The target was a bacterial fructosamine kinase, with the sequence: MRTSLGAIAEHIAATTGQPFTLEQQRSVGGGCINQGYCLAGSGQRYFVKLNRPNQTAMFAAEALALQQMDATQTIRVPRPICWGETESNSYIVLEWIDLGGGSGDAWQAMGRHLAALHRQGTAEKFGWDRPNTIGSTPQMNDWQSDWAEFWAEQRLGYQLRLARRKGGDFPEPQRIIDGVHRILRDHRPQPSLVHGDLWSGNAAVTAQGEPIIFDPAAYYGDREVDIAMTELFGGFPGRFYQGYNEAWPLDSGYGDRRDLYNLYHVLNHFNLFGGGYGNQAKRIIQQLF

The starting minibinder had the sequence: MTEEEEKRFQIFLSRLYDIALHKYKQNGGTEEEFNELFKAAYPEIRESWFSGITIYDVLAKII

Backbone model:
Amino acid sequence: MRTSLGAIAEHIAATTGQPFTLEQQRSVGGGCINQGYCLAGSGQRYFVKLNRPNQTAMFAAEALALQQMDATQTIRVPRPICWGETESNSYIVLEWIDLGGGSGDAWQAMGRHLAALHRQGTAEKFGWDRPNTIGSTPQMNDWQSDWAEFWAEQRLGYQLRLARRKGGDFPEPQRIIDGVHRILRDHRPQPSLVHGDLWSGNAAVTAQGEPIIFDPAAYYGDREVDIAMTELFGGFPGRFYQGYNEAWPLDSGYGDRRDLYNLYHVLNHFNLFGGGYGNQAKRIIQQLF
Amino acid sequence: MTEEEEKRFQIFLSRLYDIALHKYKQNGGTEEEFNELFKAAYPEIRESWFSGITIYDVLAKII
């Protein structure tokens, strides 16, 4: 810890071109799988995530995702400063964000800003430049032109194979893959840059009232996957959905796809945590297939 | 607060518990220790949810 923080402080100074003498550190939340810190010194503050030394690729992927989202100039994300590894840790350094209370207006703006991200962040295919992670689970992102094939193979198929290896009593992957193609047969979304892990724990409002999202598992996919996930774990405030639909309305078929998209996250939760998530996944599978 | 809003909060809380416990145990803590810390944090977690404020700093106190 001590050795890592000294090296990180030096990296911050080298990257910013400004002196940074570490004066204080305090523990903060770092998302699902990381240890987070506020580092303060020389009149500056930074947010640092630490993990084991073998996780540098995860932080490089997070930095790339945050850079791509920031480049759209739509919804605010923490800007990455630097990232790397020490003998003891892998790490990412982000700008420090003072958080504040949300308001109905802020949540409505968040909906508009997310819709703008989905509209402006585009690619020719579905996927991303490299694998990343969803929680601690690998997320494959091979580029594909067909959304149903991408969802079936790289999202549901991947998680289902993991779930069966952990002893889950789930149908053969081919049945689910065929069902995905049937359900998505007439749905041709444009590839949109999605957050990929958009639940209440990864969305906030700054002290200045500005919507912000963080901890992405980003890729180019159907924008509906982000909206579906906001509904899975308790939902976002209603003003958020108003703002999103004002800027880019969801079509009437979204309700038929929502559970298909959230099955990915339910399977991932089964694979990470076990328990009742297995039965939740089975219920969704029975309803869809 | 409505019954539906309370149900949504409980779904959120269940996921939060799983994530935070998993992280706490990775850092060498026990489930028994975590349950006491999580119980103590509950009022702030609830207030943050219904205020629309991230529970980020609250989690730092228990993990």

All structures and binding outcomes described here were predicted by computation, and none was measured.

The first mutant, D18L+I63N, ranked about level with the starting design, which remained the running best. In the binder's first helix, D18 had lain against target F273 and Y277 and hydrogen-bonded to the tyrosine. Leucine kept the packing without the bond, suggesting that the bond was dispensable. Neither residue at the binder's C-terminal position 63 made a lasting contact. The binder also shifted, and its I19 left target F273.

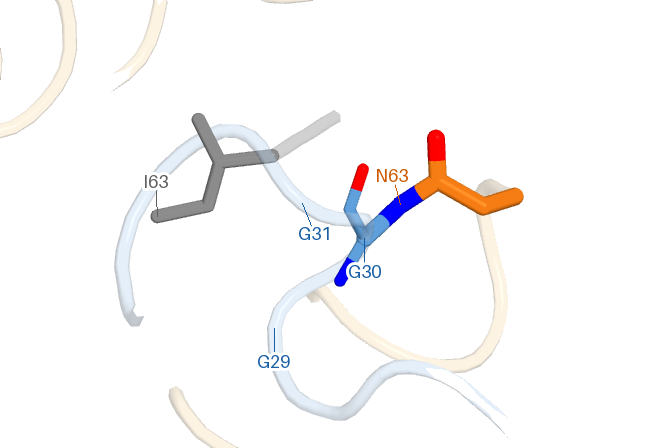
I63N near target G29, G30 and G31, with the old binder laid onto the new pose (old side chain gray, new orange, target residues blue). Only one of the repeated predictions is pictured each time, with dashes for its possible hydrogen bonds; the text follows the consensus of the predictions, so the two can differ.

R8E+G52W ranked far lower and could not be placed on the target with confidence. Binder R8, in the first helix, had hydrogen-bonded to the backbone of target G234, while binder G52, in a loop, had grazed target G102 and W107. Glutamate cannot donate such a bond, and tryptophan needs far more room than glycine, so either change could have been responsible.

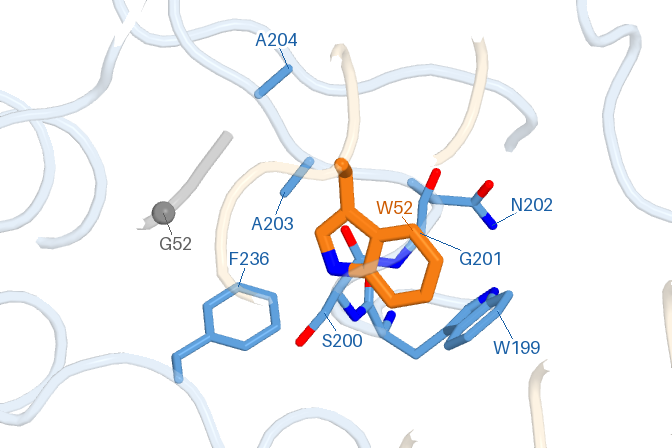
G52W laid onto the earlier design's pose, with target W199 to A204 and F236.

With I11V+W49Y, the ranking fell sharply, and the binder's position became uncertain. Binder I11 in the first helix and W49 in the second had rested on neighbouring target residues, F233 and G234 respectively. Both changes were conservative, but both made the side chain smaller, and together they may have left this target loop poorly covered.

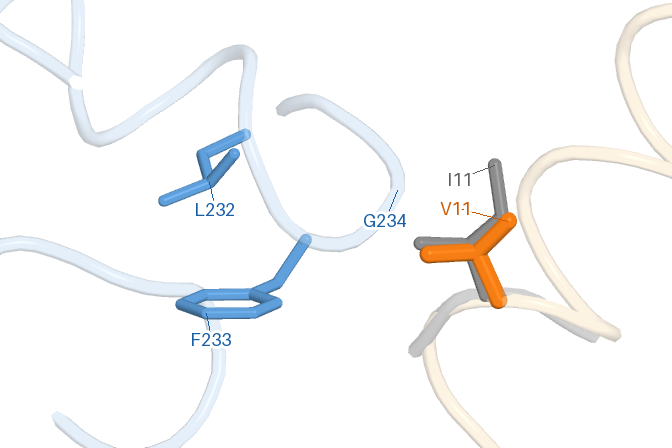
I11V laid onto the earlier design's pose, beside target L232, F233 and G234.

K23H left the ranking essentially unchanged and was not kept. The lysine, in the first helix, had hydrogen-bonded to the backbone of target G31 and N34, whereas histidine bonded to that of target C32. One attachment to this loop apparently served as well as another, although binder R8 also lost its bond to target G234.

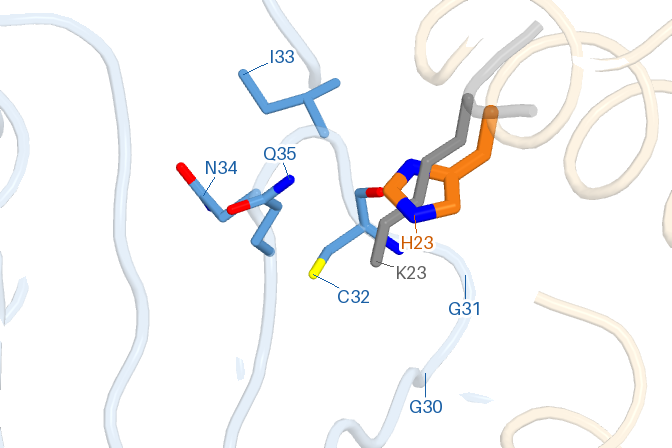
K23H next to the target loop from G30 to Q35.

The mutant F12L+A60M ranked far below the running best. Binder F12, in the first helix, had leaned on target W199 and S200, and binder A60, in the third, on target V28. Leucine may have been a poor substitute for an aromatic ring beside the tryptophan, or methionine too long for the alanine's place. No reliable model of the complex emerged to distinguish these possibilities.

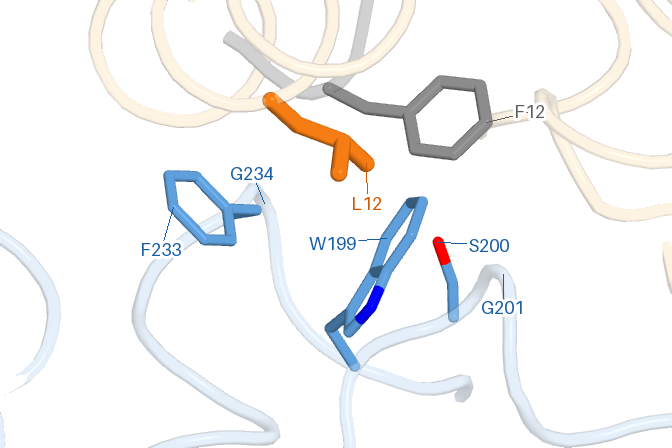
F12L with target W199, S200, G201, F233 and G234.

R15M+I19Q ranked neither higher nor lower, so the starting design stayed in place. Binder R15, in the middle of the first helix, had formed a salt bridge with target D197 and a hydrogen bond with H269 while lying against W199, F233 and H269. Methionine retained only the packing against W199 and F233. One turn along, binder I19 had touched target C32, W199 and F273, of which glutamine kept W199, and binder L16 now settled against that tryptophan too. Covering the aromatic residues may therefore have mattered more than the arginine's charge.

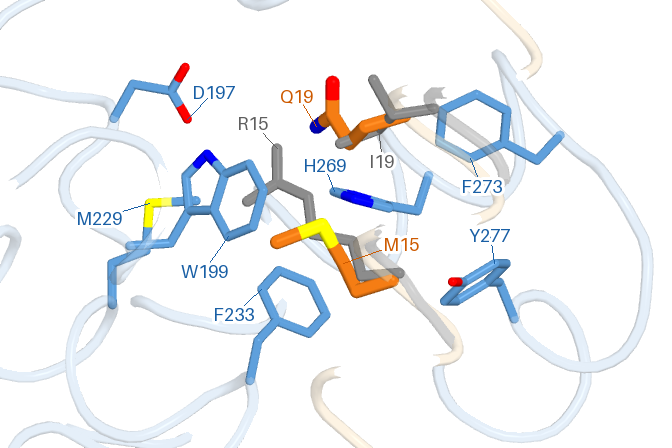
R15M+I19Q among target D197, W199, F233, H269 and F273.

A lower ranking followed from W49L+A60M, for which no dependable placement was found. The changes put a smaller aliphatic side chain where the binder's tryptophan had covered target G234, and a longer one where its alanine had met target V28. A flat ring suits the exposed backbone of a glycine, but A60M had also appeared in an earlier low-ranking mutant, so the loss could not be assigned to either change.

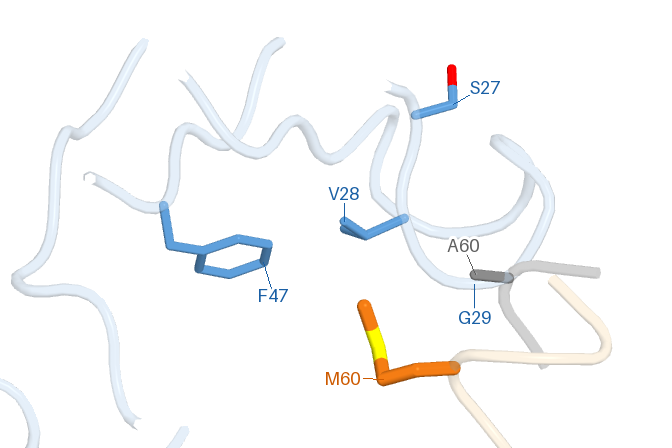
A60M near target S27, V28, G29 and F47.

L16N+I53V ranked much lower and yielded no trustworthy complex. Binder L16, in the first helix, had only brushed target W199, and binder I53, in the loop before the third helix, had rested on target G101. These modest contacts did not explain so large a drop. The loss of hydrophobic bulk may instead have disturbed the binder's own packing.

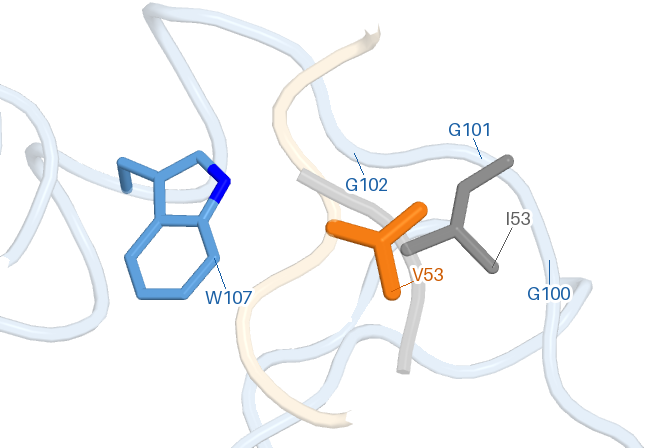
I53V laid onto the earlier design's pose, with target G100, G101, G102 and W107.

For K23Y+W49N, the ranking was about the same as that of the running best, and neither change was retained. Tyrosine exchanged the lysine's backbone bonds for packing against target C32 and I33 and a hydrogen bond to S136, while asparagine gave up the tryptophan's contact with target G234. The binder shifted, so that its I53 moved from target G101 to L99, its T54 left target A204, and its Y56 formed a main-chain hydrogen bond with target G29. Gains may have offset losses, and in this arrangement at least, binder W49 was not essential.

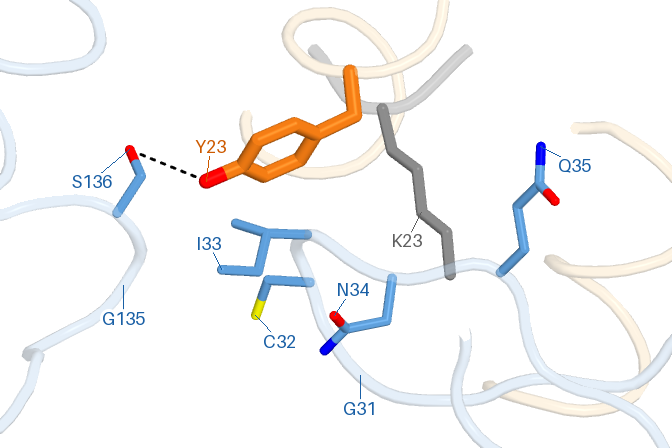
K23Y with target G31 to Q35, G135 and S136.

T54Y ranked higher and became the running best. The threonine, in the loop before the binder's third helix, had contacted target L99 and A204. Tyrosine kept both and also reached target F214, while binder Y56 lost its contact with that residue and binder I53 left target G101. The larger aromatic side chain probably covered this hydrophobic patch more fully than threonine could.

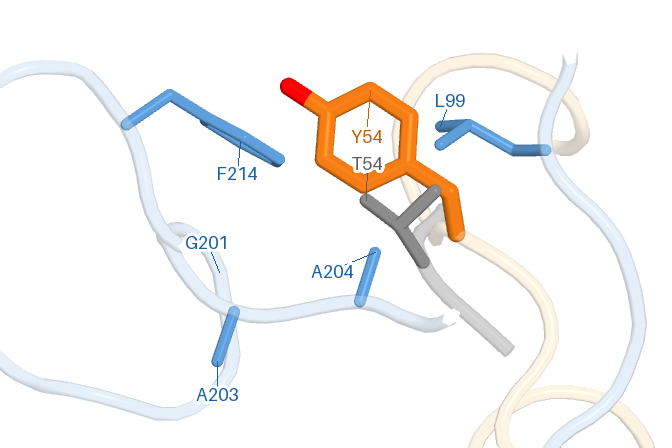
T54Y with target L99, G201, A203, A204 and F214.

Made on that new background, K23H+A60L ranked lower. In the running best, binder K23 lay against target I33 and hydrogen-bonded to Q35, but histidine scarcely reached either. At binder position 60, alanine's contact with target G29 gave way to leucine's with V28, and binder F12 regained target S200. The looser hold at position 23 may have contributed, but K23H alone had been neutral earlier, so the added bulk at position 60 was also a plausible cause.

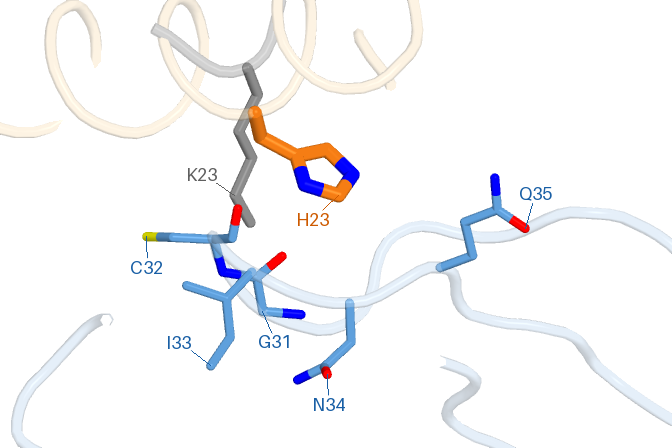
K23H beside target G31, C32, I33, N34 and Q35.

F12W+R15F dropped far down the ranking, and its binding mode could not be resolved. Binder F12 and R15 had both pressed against target W199, with the arginine also touching F233 and hydrogen-bonding to H269. Two bulkier rings on adjacent helical turns may have crowded the target tryptophan. Loss of the hydrogen bond seemed a weaker explanation, since the mutant with methionine at position 15 had held its rank without it.

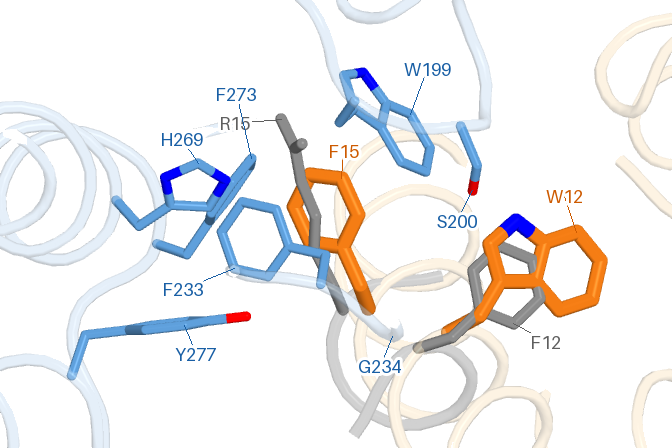
F12W+R15F with target W199, S200, F233, H269 and F273.

The pair R15H+G52H ranked higher, and both changes were carried forward alongside T54Y. Histidine at binder position 15 reproduced the arginine's packing against target W199, F233 and H269, as well as its hydrogen bond to H269. In the binder loop, G52 had only skimmed target G100 to G102, whereas H52 lay against P237. The gain could have come from that added contact, from placing a compact, largely neutral ring among the target's aromatic residues, or from both.

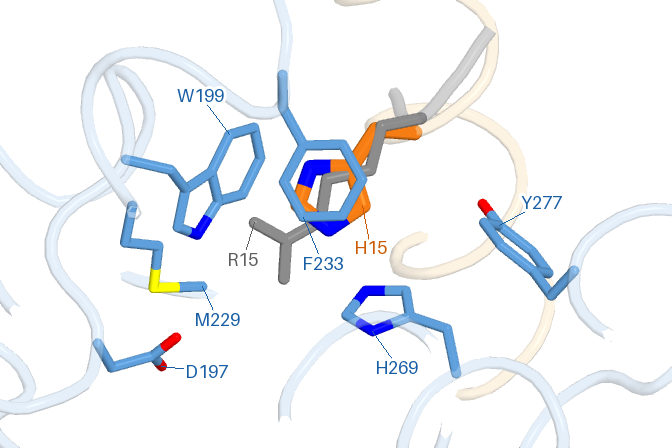
R15H among target D197, W199, M229, F233, H269 and Y277.

On its own, I11W ranked far lower than the running best. The isoleucine had sat against target F233 and G234, but tryptophan made only glancing contact with these and with L232. Binder K23 also lost its contact with target I33. The broad, rigid indole apparently could not settle where the branched side chain had fitted.

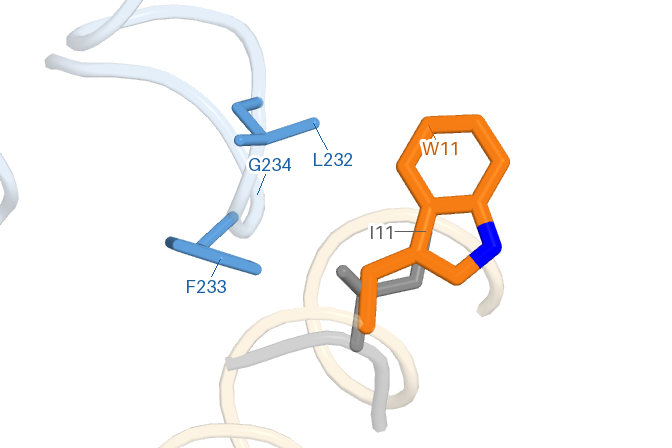
I11W beside target L232, F233 and G234.

I11Y+H15F also ranked far lower, with no convincing position on the target. Tyrosine put another large ring at the binder position facing target F233 and G234. Phenylalanine replaced a histidine that had nestled among target W199, F233 and H269, and it lacked the ring nitrogens needed to bond to H269. Each change echoed an earlier low-ranking mutant, although their separate effects remained unknown.

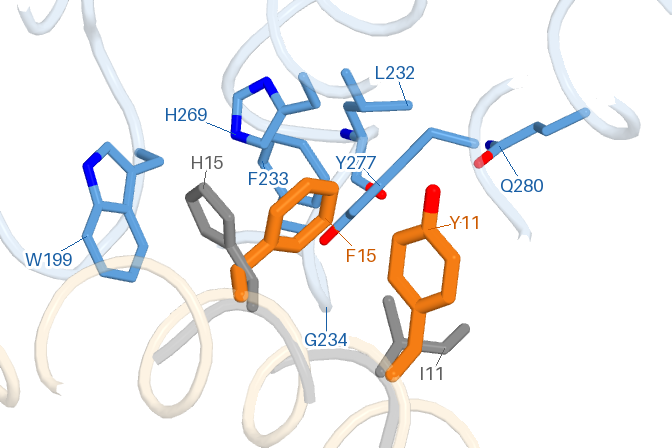
I11Y+H15F laid onto the earlier design's pose, with target W199, F233, G234, H269 and Y277.

Y54S+Y56R rose above the running best in the ranking and replaced it. Binder Y54 had covered target L99, G201, A204 and F214 and bonded to the G201 backbone, whereas serine touched only A204. At position 56, in the third helix, tyrosine had contacted target I33 and G201. Arginine there took over the packing against L99 and F214 and the bond to G201, adding a hydrogen bond to target N202 and a salt bridge with D215. The backbone of binder H52 also gained a bond to target W107. The small serine plausibly made room for arginine, whose aliphatic stem and charged tip suited a hydrophobic patch bordered by an aspartate, but neither change was tested alone.

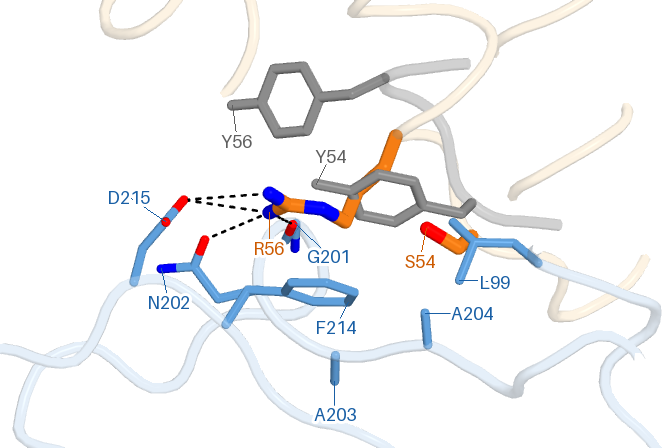
Y54S+Y56R with target L99, G201, N202, A204, F214 and D215.

W49Y+S54M ranked much lower and was set aside. Tyrosine traded the tryptophan's packing against target G234 for a hydrogen bond to its backbone. Methionine extended beyond the serine's contact with target A204 to L99, G201, A203 and F214, while binder R56 lost target L99 and binder H52 lost its bond to target W107. Methionine may have competed with the arginine for the same surface, although W49Y, present in an earlier steep fall, could equally have been responsible.

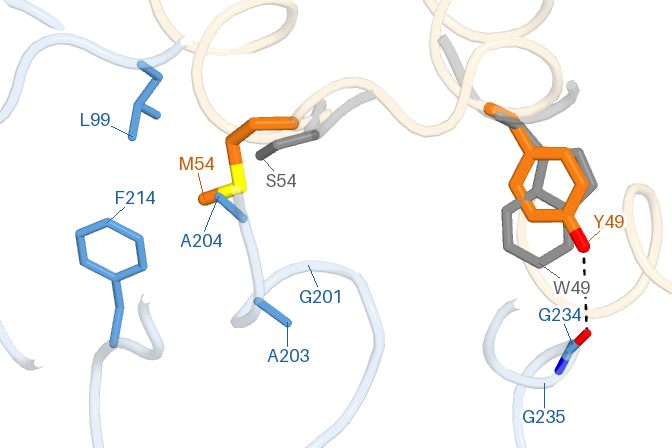
W49Y+S54M with target L99, G201, A203, A204, F214 and G234.

The best design overall carried R15H+G52H+T54S+Y56R and ranked far higher than the start in predicted binding. Its complex was modelled with confidence, and its sequence was: MTEEEEKRFQIFLSHLYDIALHKYKQNGGTEEEFNELFKAAYPEIRESWFSHISIRDVLAKII

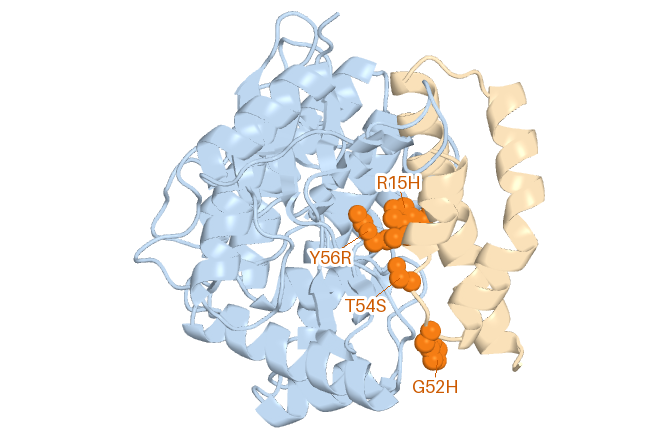
The whole final complex, with the target pale blue, the binder pale orange and the side chains that differ from the start as orange spheres.

Taken together, the predictions favoured a binder whose first helix covered target W199, F233, H269, F273 and Y277, using I11, F12, H15, L16, D18, I19 and H22. Position 11 did best with isoleucine, and tryptophan there was the clearest change to avoid. Position 15 accommodated histidine, arginine or methionine, whereas both mutants with phenylalanine ranked far lower. Positions 18, 19 and 23 appeared more tolerant. Keeping binder R8, F12, L16, I53 and a small A60 was also favoured, though only on the evidence of paired changes. The same held for binder W49 over target G234, which was replaced without cost only once, in a shifted complex.

In the binder's loop and third helix, the predictions favoured one large side chain on target L99 and F214. Tyrosine at position 54 could supply it, but the higher-ranking arrangement paired a small residue there with arginine at position 56, which also reached target N202 and D215. Histidine at binder position 52, against target W107 and P237, completed that arrangement. Further bulk at position 54 was probably best avoided once the arginine was in place.